Minibinder variants against a STAS domain-containing protein

The starting design is an 88-residue helical minibinder that lays its first helix across a mostly helical face of the target, a STAS domain-containing protein from Pseudomonadota. Its second helix adds contacts alongside and reaches a target loop.

Target sequence: MISCDGDRCTLQGPLTMDNVVAVLDEGSRLLPTGPRIVVDLAGVTEVDSAAVSLLLEWRRTAQRSGRKVEFANLSANLKSLAALYGVSDLLGG

Starting design: DMESLIRILILFIEELVYFARKLVRKYKAGVPKKDIIKKFRKNKRKNKKVVDKIKKVPKAKKYMEDKADAAEDPLEKELLSAVLSDKD

In silico complex, binder last:
Amino acid sequence: MISCDGDRCTLQGPLTMDNVVAVLDEGSRLLPTGPRIVVDLAGVTEVDSAAVSLLLEWRRTAQRSGRKVEFANLSANLKSLAALYGVSDLLGG
Amino acid sequence: DMESLIRILILFIEELVYFARKLVRKYKAGVPKKDIIKKFRKNKRKNKKVVDKIKKVPKAKKYMEDKADAAEDPLEKELLSAVLSDKD
């Protein structure tokens, strides 16, 4: 699901309630600890509101440690969900 | 792993509270109440899997109940109380 090269990580596949906990746990092991990381969402196929919750949790976790997470290539569906919940600015939309 | 699930569910509940408050502002701006309720119920149906998990995870269920109980606006309270209801 998660592949990282340096400070850039790519997600592949669905990101929904069915797998969001597993993806969160995978991220706790694989996401880089540098001051800035990029999470590329171009490979994310299916999303629901749990995807928004996951991205917000990663952002919150990084902020607590003084790190910045940027999200790239949000799908139209994911941008629509972020706008629905008023978090477009937090996710870079 | 249960802790990760609880964190995700709590964040989703906060998203629902924000959405409910946004809908209350639309109601106060003149949108009919029936359209507000319909929009909230549509969002609940789209997120059925997440809502079902909230009902089954005691800490998340309590957090949802607490948010509904704490709501001051009557429409906000009505919307949030309906999250745990079987009605759609």

The first helix runs from the target's Val20, Val21 and Leu24, past Ser53 and Glu57, to Leu84 and Tyr85. The second meets target Tyr85, Ser49, Met17 and Asp18. All structures and binding outcomes here are computed, and none has been measured. Each candidate is made from the best design so far, the incumbent, and compared with it.

The first candidate carries Ile8Gln. Binder Ile8, in the first helix, rests against target Val20, Leu24, Ser53 and Leu54. The predicted effect on binding is strongly detrimental, and no reliable bound arrangement emerges. The patch is largely nonpolar, so a glutamine amide would probably give up water there without finding enough hydrogen-bond partners.

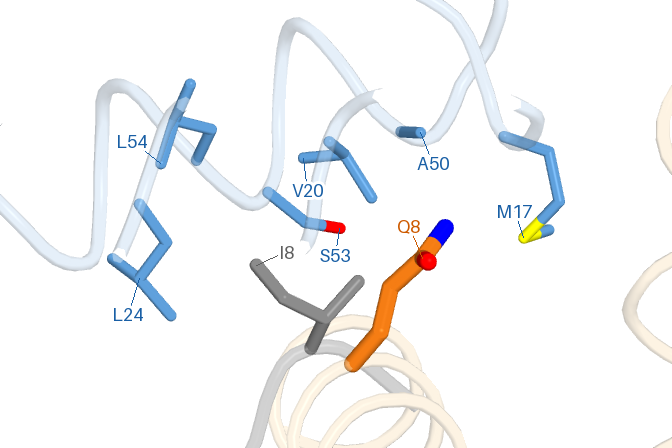
Ile8Gln, with the old side chain in gray, the new one in orange, and target Met17, Val20, Leu24, Ala50, Ser53 and Leu54 in blue. In every panel, a dashed line is a polar contact in that particular model; the text counts only contacts that most of the models share.

Phe19Ile changes a residue farther along that helix, whose ring lies against target Leu84 and Tyr85. Judged against the incumbent, the effect is a large reduction in modelled binding. The variant cannot be placed with confidence. Isoleucine is also hydrophobic, which suggests that the ring's reach and flat shape matter here.

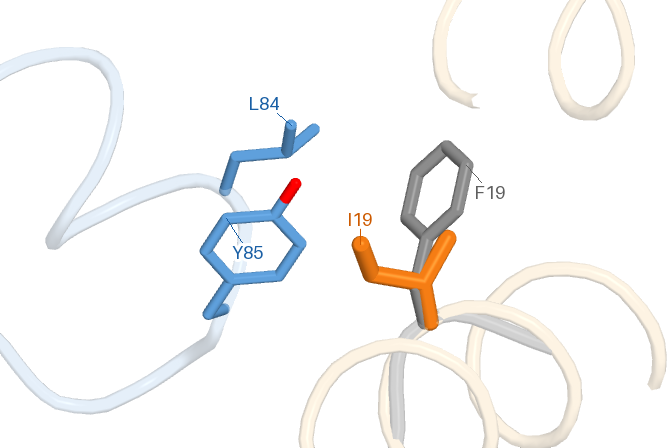
Phe19Ile, overlaid on the earlier design's pose, with target Leu84 and Tyr85.

Leu9Ile and Asn47Thr come together. Binder Leu9 only grazes target Met17, while Asn47, in the second helix, hydrogen-bonds to target Ser49 and Tyr85. The pair is predicted to reduce binding, and its contacts are uncertain. Threonine may be too short to bridge the same hydroxyls, although neither mutation is tested alone.

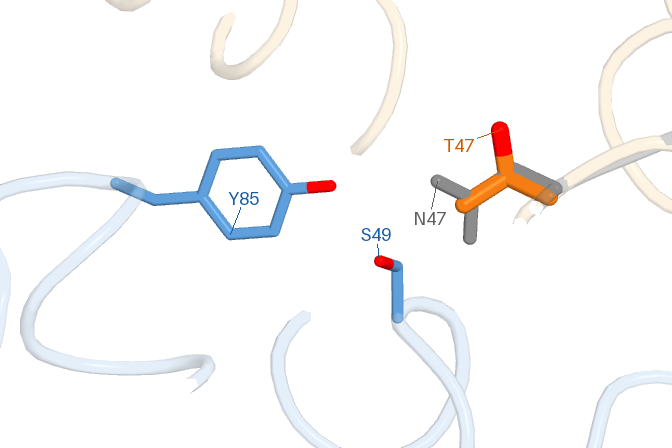
Asn47Thr, overlaid on the earlier design's pose, with target Ser49 and Tyr85.

Asn43Ile replaces another second-helix residue that hydrogen-bonds to target Tyr85. Computed engagement of the target wanes, leaving no dependable picture of the complex. An isoleucine side chain cannot form hydrogen bonds, so the likely cost is a lost polar partner for the tyrosine.

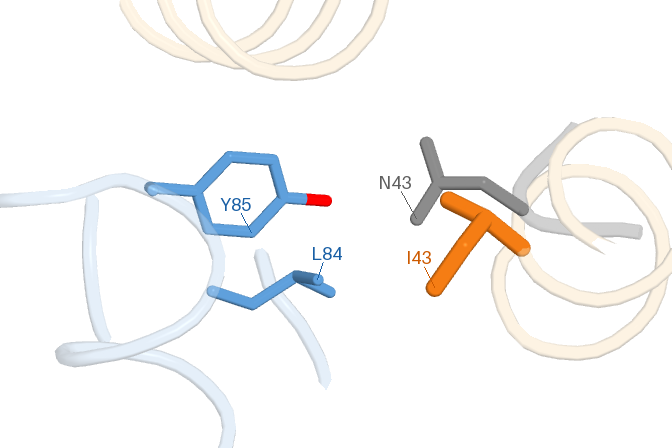
Asn43Ile beside target Leu84 and Tyr85.

Glu15Asp shortens a first-helix side chain that touches target Val52 and Tyr85 and hydrogen-bonds to the backbone and side chain of target Ser53. Predicted affinity is lower than the incumbent's, and the binder's placement is unclear. Since the charge is unchanged, the loss probably reflects reduced reach and packing.

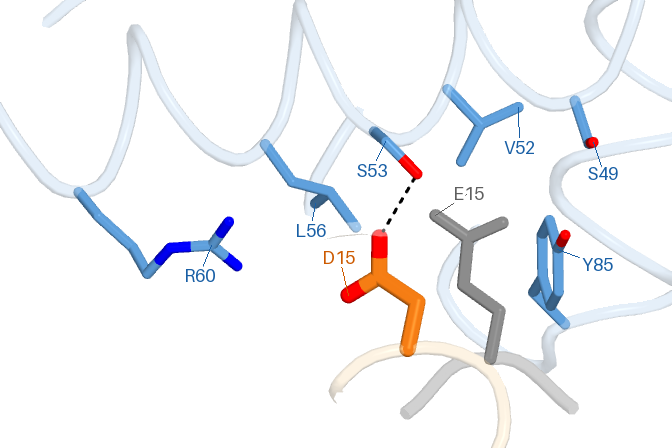
Glu15Asp among target Ser49, Val52, Ser53, Leu56, Arg60 and Tyr85.

The next candidate combines Asp1Glu and Glu15Lys. Binder Asp1 sits near the like-charged target Asp25, and binder Glu15 meets target Val52, Ser53 and Tyr85. The modelled effect on binding is severely detrimental, with no trustworthy pose. Glutamate keeps the negative charge at position 1, and lysine may push a positive charge into partly nonpolar surroundings, but their contributions cannot be separated.

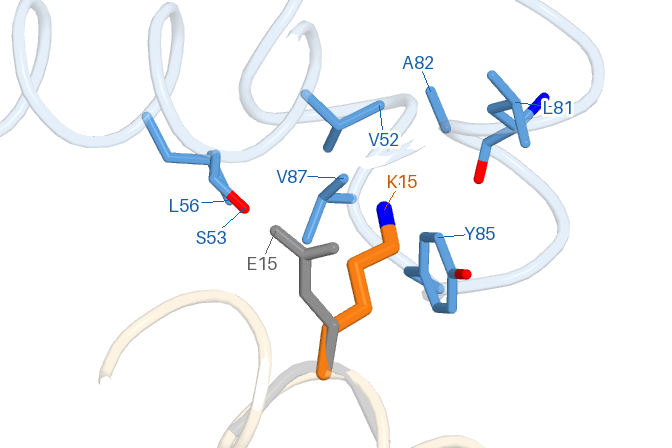
Glu15Lys, overlaid on the earlier design's pose, with target Val52, Ser53, Leu56, Leu81, Ala82, Tyr85 and Val87.

Arg7Met changes the first-helix residue that forms a salt bridge with target Glu57. Against the incumbent, the effect is a reduction in predicted binding. The new contacts cannot be read reliably, but methionine plausibly makes a poorer neighbor for a carboxylate than a polar side chain does.

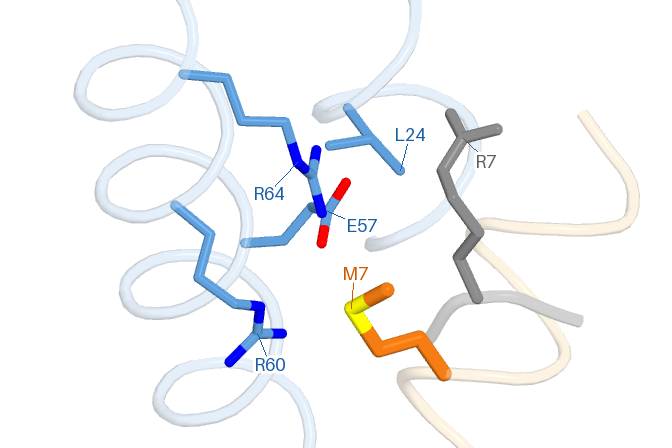
Arg7Met with target Leu24, Glu57, Arg60 and Arg64.

Val50Leu lengthens a second-helix side chain that leans on target Met17. The mutation is predicted to improve binding greatly, and this candidate becomes the incumbent. Binder Leu50 keeps the Met17 contact and also reaches target Ser49 and Ala50. It probably fills space between the target's loop and helix that valine leaves open.

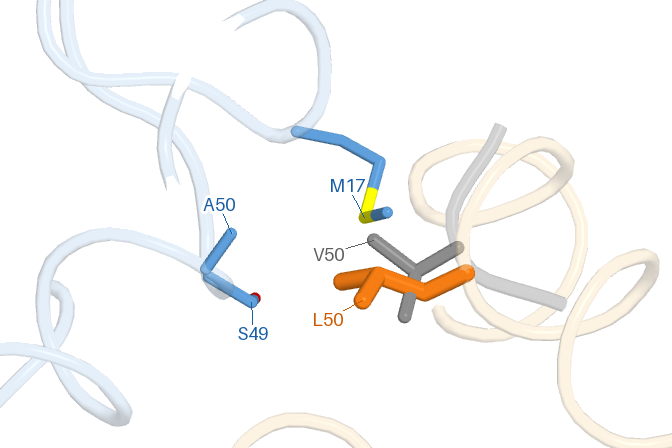
Val50Leu with target Met17, Ser49 and Ala50.

Ser4Val is made with Leu50 in place. Binder Ser4, early in the first helix, touches target Leu24 and hydrogen-bonds to target Asp25. Modelled engagement wanes sharply. Valine contacts target Val21 and Leu24 but cannot bond to Asp25. Elsewhere, binder Asp1 loses its backbone hydrogen bond to target Asp25, binder Leu11 loses contact with target Leu56, and binder Glu15 loses its bond to the backbone of target Ser53. The small hydroxyl side chain therefore seems to help seat the whole helix.

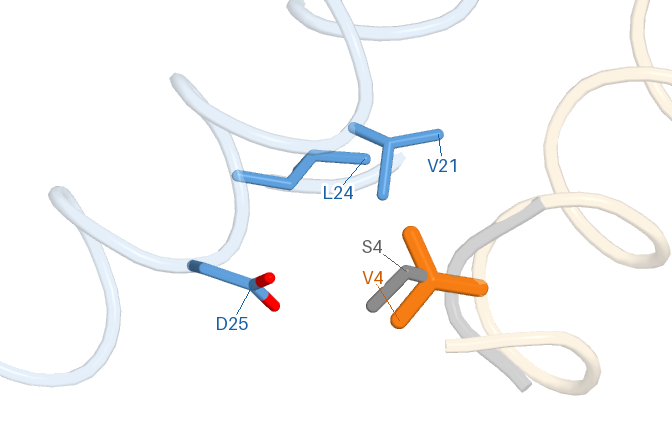
Ser4Val with target Val21, Leu24 and Asp25.

Phe12Ile replaces a ring in the middle of the first helix that presses against target Ser49. Expected affinity is far lower than the incumbent's, and no convincing complex results. The shorter, branched side chain may leave a gap at the center of the interface.

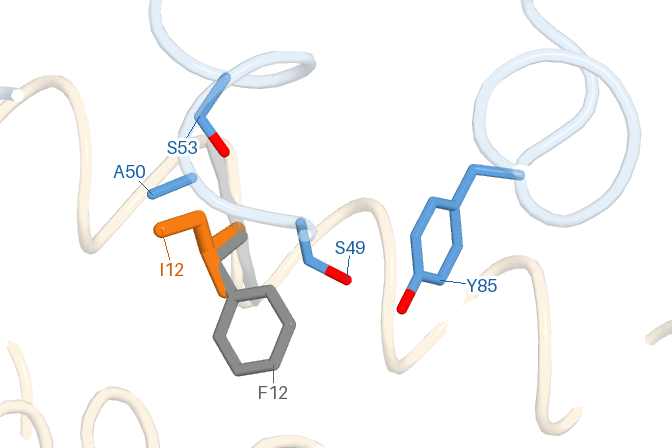
Phe12Ile, overlaid on the earlier design's pose, with target Ser49, Ala50, Ser53 and Tyr85.

Phe12Gln puts a flexible polar side chain in place of the same ring beside target Ser49. The computed effect on binding is strongly detrimental, and the pose is again unresolved. With both an aliphatic and a polar replacement faring poorly, aromatic bulk is the likely requirement, though the Ser49 contact alone does not explain so large a loss.

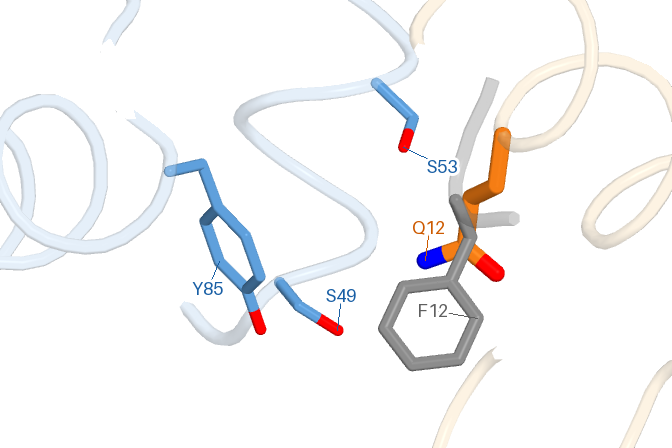
Phe12Gln with target Ser49, Ser53 and Tyr85.

Asp1Ser alters the binder's first residue, whose backbone hydrogen-bonds to target Asp25 while its side chain brings a like charge close. Judged against the incumbent, the predicted effect is an improvement, and the mutation is carried forward with Val50Leu. Ser1 keeps the backbone bond and adds a side-chain hydrogen bond to Asp25. Trading repulsion for a donor probably accounts for the gain.

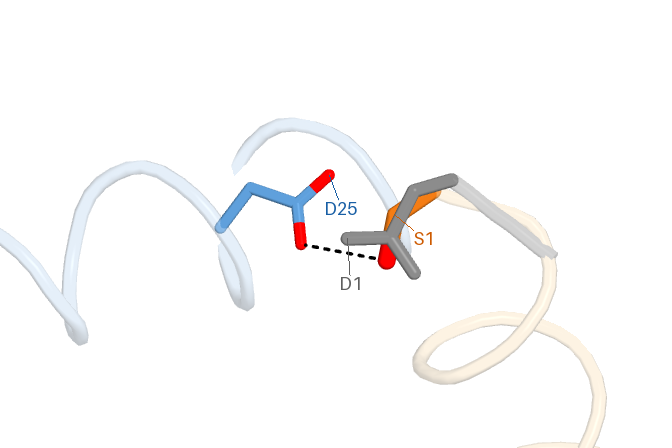
Asp1Ser beside target Asp25.

Ser4Val is next paired with Ile8His. Binder Ser4 meets target Leu24 and Asp25, and binder Ile8 sits among target Val20, Leu24, Ser53 and Leu54. Together they greatly reduce modelled binding and leave the placement in doubt. Ser4Val is already costly alone, so histidine's share is unknown, although a polar ring seems ill suited to that patch.

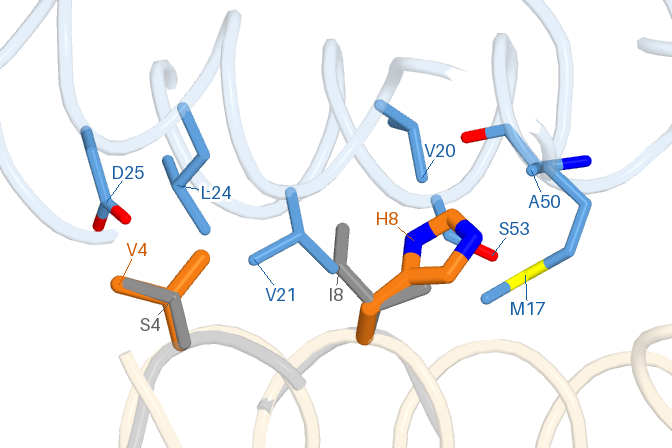
Ile8His and Ser4Val, overlaid on the earlier design's pose, with target Met17, Val20, Val21, Leu24, Asp25, Ala50 and Ser53.

Ser81Arg lies in the binder's fourth helix, where serine makes no lasting contact with the target. Predicted engagement persists essentially unchanged, and the incumbent stays. Arginine finds no regular partner either, presumably because the position lies away from the interface.

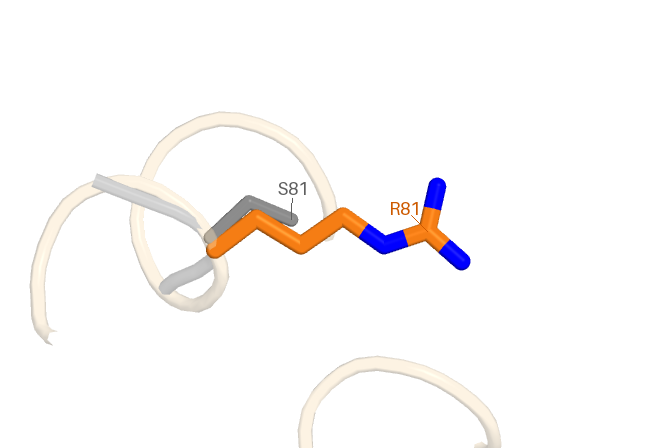
Ser81Arg, with no target residue near enough to be drawn.

Arg7His and Lys49Arg change one residue in each contacting helix. Binder Arg7 lies against target Glu57 and pairs with its charge, while binder Lys49 touches target Met17 and Asp18 and forms a salt bridge with the latter. Computed affinity is lower than the incumbent's. His7 still touches Glu57, with a hydrogen bond replacing the salt bridge. Arg49 keeps the Met17 contact and the Asp18 bridge and adds a bridge to target Asp48. These contacts do not clearly explain the decline, and neither mutation can be singled out.

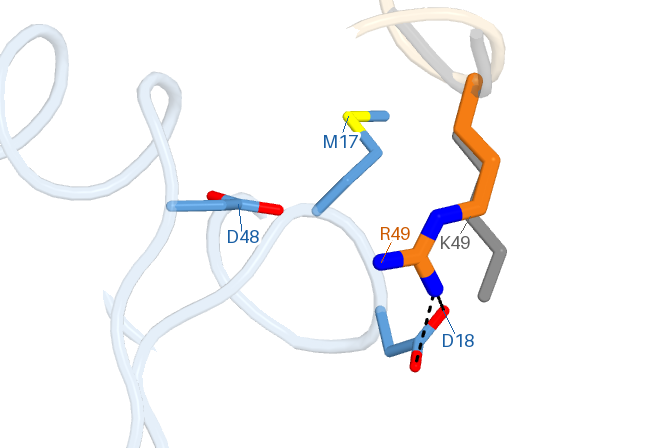
Lys49Arg with target Met17, Asp18 and Asp48.

Arg7Gln comes with Leu11Ile. Binder Arg7 pairs with target Glu57, and binder Leu11 lies across target Ser53, Leu56, Glu57 and Arg60. The predicted effect on binding is about neutral, so neither is kept. Gln7 touches Glu57 without a salt bridge, and Ile11 has the same neighbors as leucine. The bridge thus appears dispensable with glutamine present, unless the isoleucine offsets its loss.

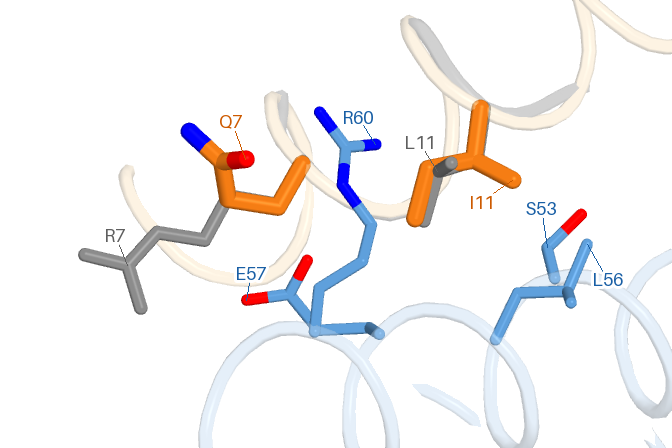
Leu11Ile and Arg7Gln with target Ser53, Leu56, Glu57 and Arg60.

Glu15Leu and Tyr18Leu change neighboring turns of the first helix. Binder Glu15 touches target Val52 and Tyr85 and hydrogen-bonds to target Ser53, while binder Tyr18 rests on target Tyr85 and Gly86. Against the incumbent, the effect is an improvement in modelled binding, and both are carried forward. Leu15 nestles against target Val52, Leu56 and Tyr85, whereas Leu18 only brushes target Tyr85 and Val87. The backbone of binder Phe12 gains a hydrogen bond to target Ser53, and binder Leu11 loses contact with target Glu57. A nonpolar residue at position 15 may suit its neighbors better than a carboxylate, especially as Ser53 finds another partner, but the gain belongs to the pair.

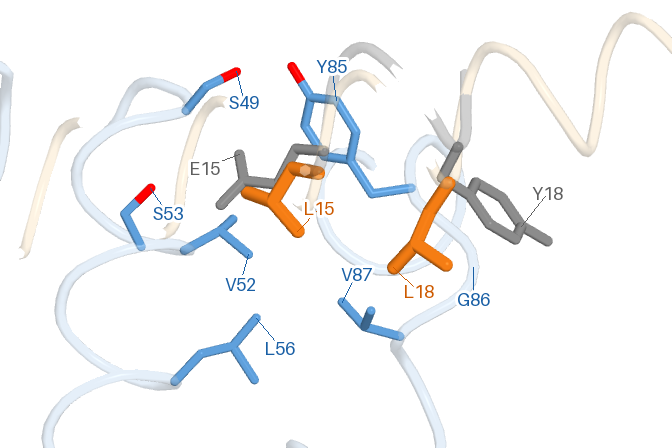
Glu15Leu and Tyr18Leu with target Ser49, Val52, Ser53, Leu56, Tyr85, Gly86 and Val87.

Leu11Glu introduces a charge where binder Leu11 now touches target Ser53, Leu56 and Arg60. It does essentially nothing to predicted binding, and the incumbent stays. Glu11 contacts target Ser53, Leu56 and Glu57 and forms a salt bridge with Arg60. However, it sits near the negative charge of Glu57, and binder Glu14 loses its own bridge to Arg60, so gains and losses probably cancel.

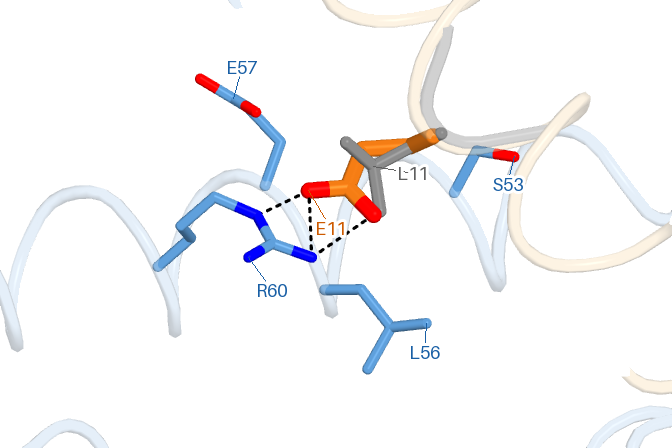
Leu11Glu with target Ser53, Leu56, Glu57 and Arg60.

The best design overall carries Asp1Ser, Glu15Leu, Tyr18Leu and Val50Leu. It is predicted to bind far better than the starting design, and its interface is modelled with confidence.

Final design: SMESLIRILILFIELLVLFARKLVRKYKAGVPKKDIIKKFRKNKRKNKKLVDKIKKVPKAKKYMEDKADAAEDPLEKELLSAVLSDKD

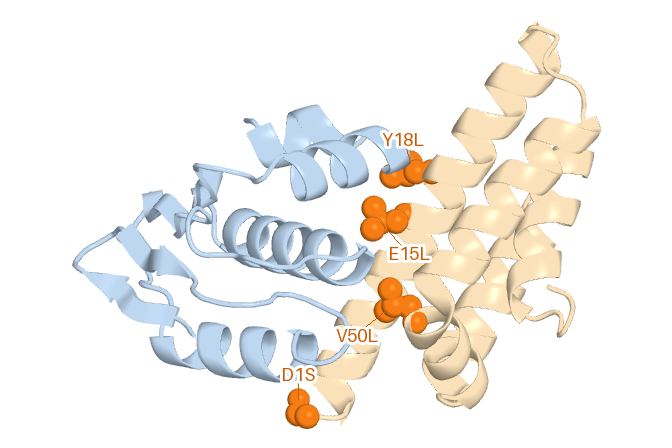
The whole final complex, with the target in pale blue, the binder in pale orange, and side chains that differ from the start as orange spheres.

Against this target, the predictions favor a binder with well-fitted hydrophobic side chains along its first helix: Ile8 on the target's Val20, Leu24 and Leu54, Phe12 on its Ser49, and Phe19 on its Leu84 and Tyr85. Leucine is favored at binder position 15, at least together with Leu18. On the second helix, position 50 benefits from leucine's reach across target Met17, Ser49 and Ala50.

Around this core, the predictions favor small hydrogen-bond donors at binder positions 1 and 4, facing target Asp25, and asparagines near target Tyr85 at position 43 and probably 47. Binder position 11 is more tolerant, as is position 7 to a degree, and a new salt bridge is no guarantee of a gain. The changes to avoid in the binder are a polar residue at 8, loss of the ring at 12 or 19, valine at 4, methionine at 7, an acidic side chain beside target Asp25, and aspartate or probably lysine at 15.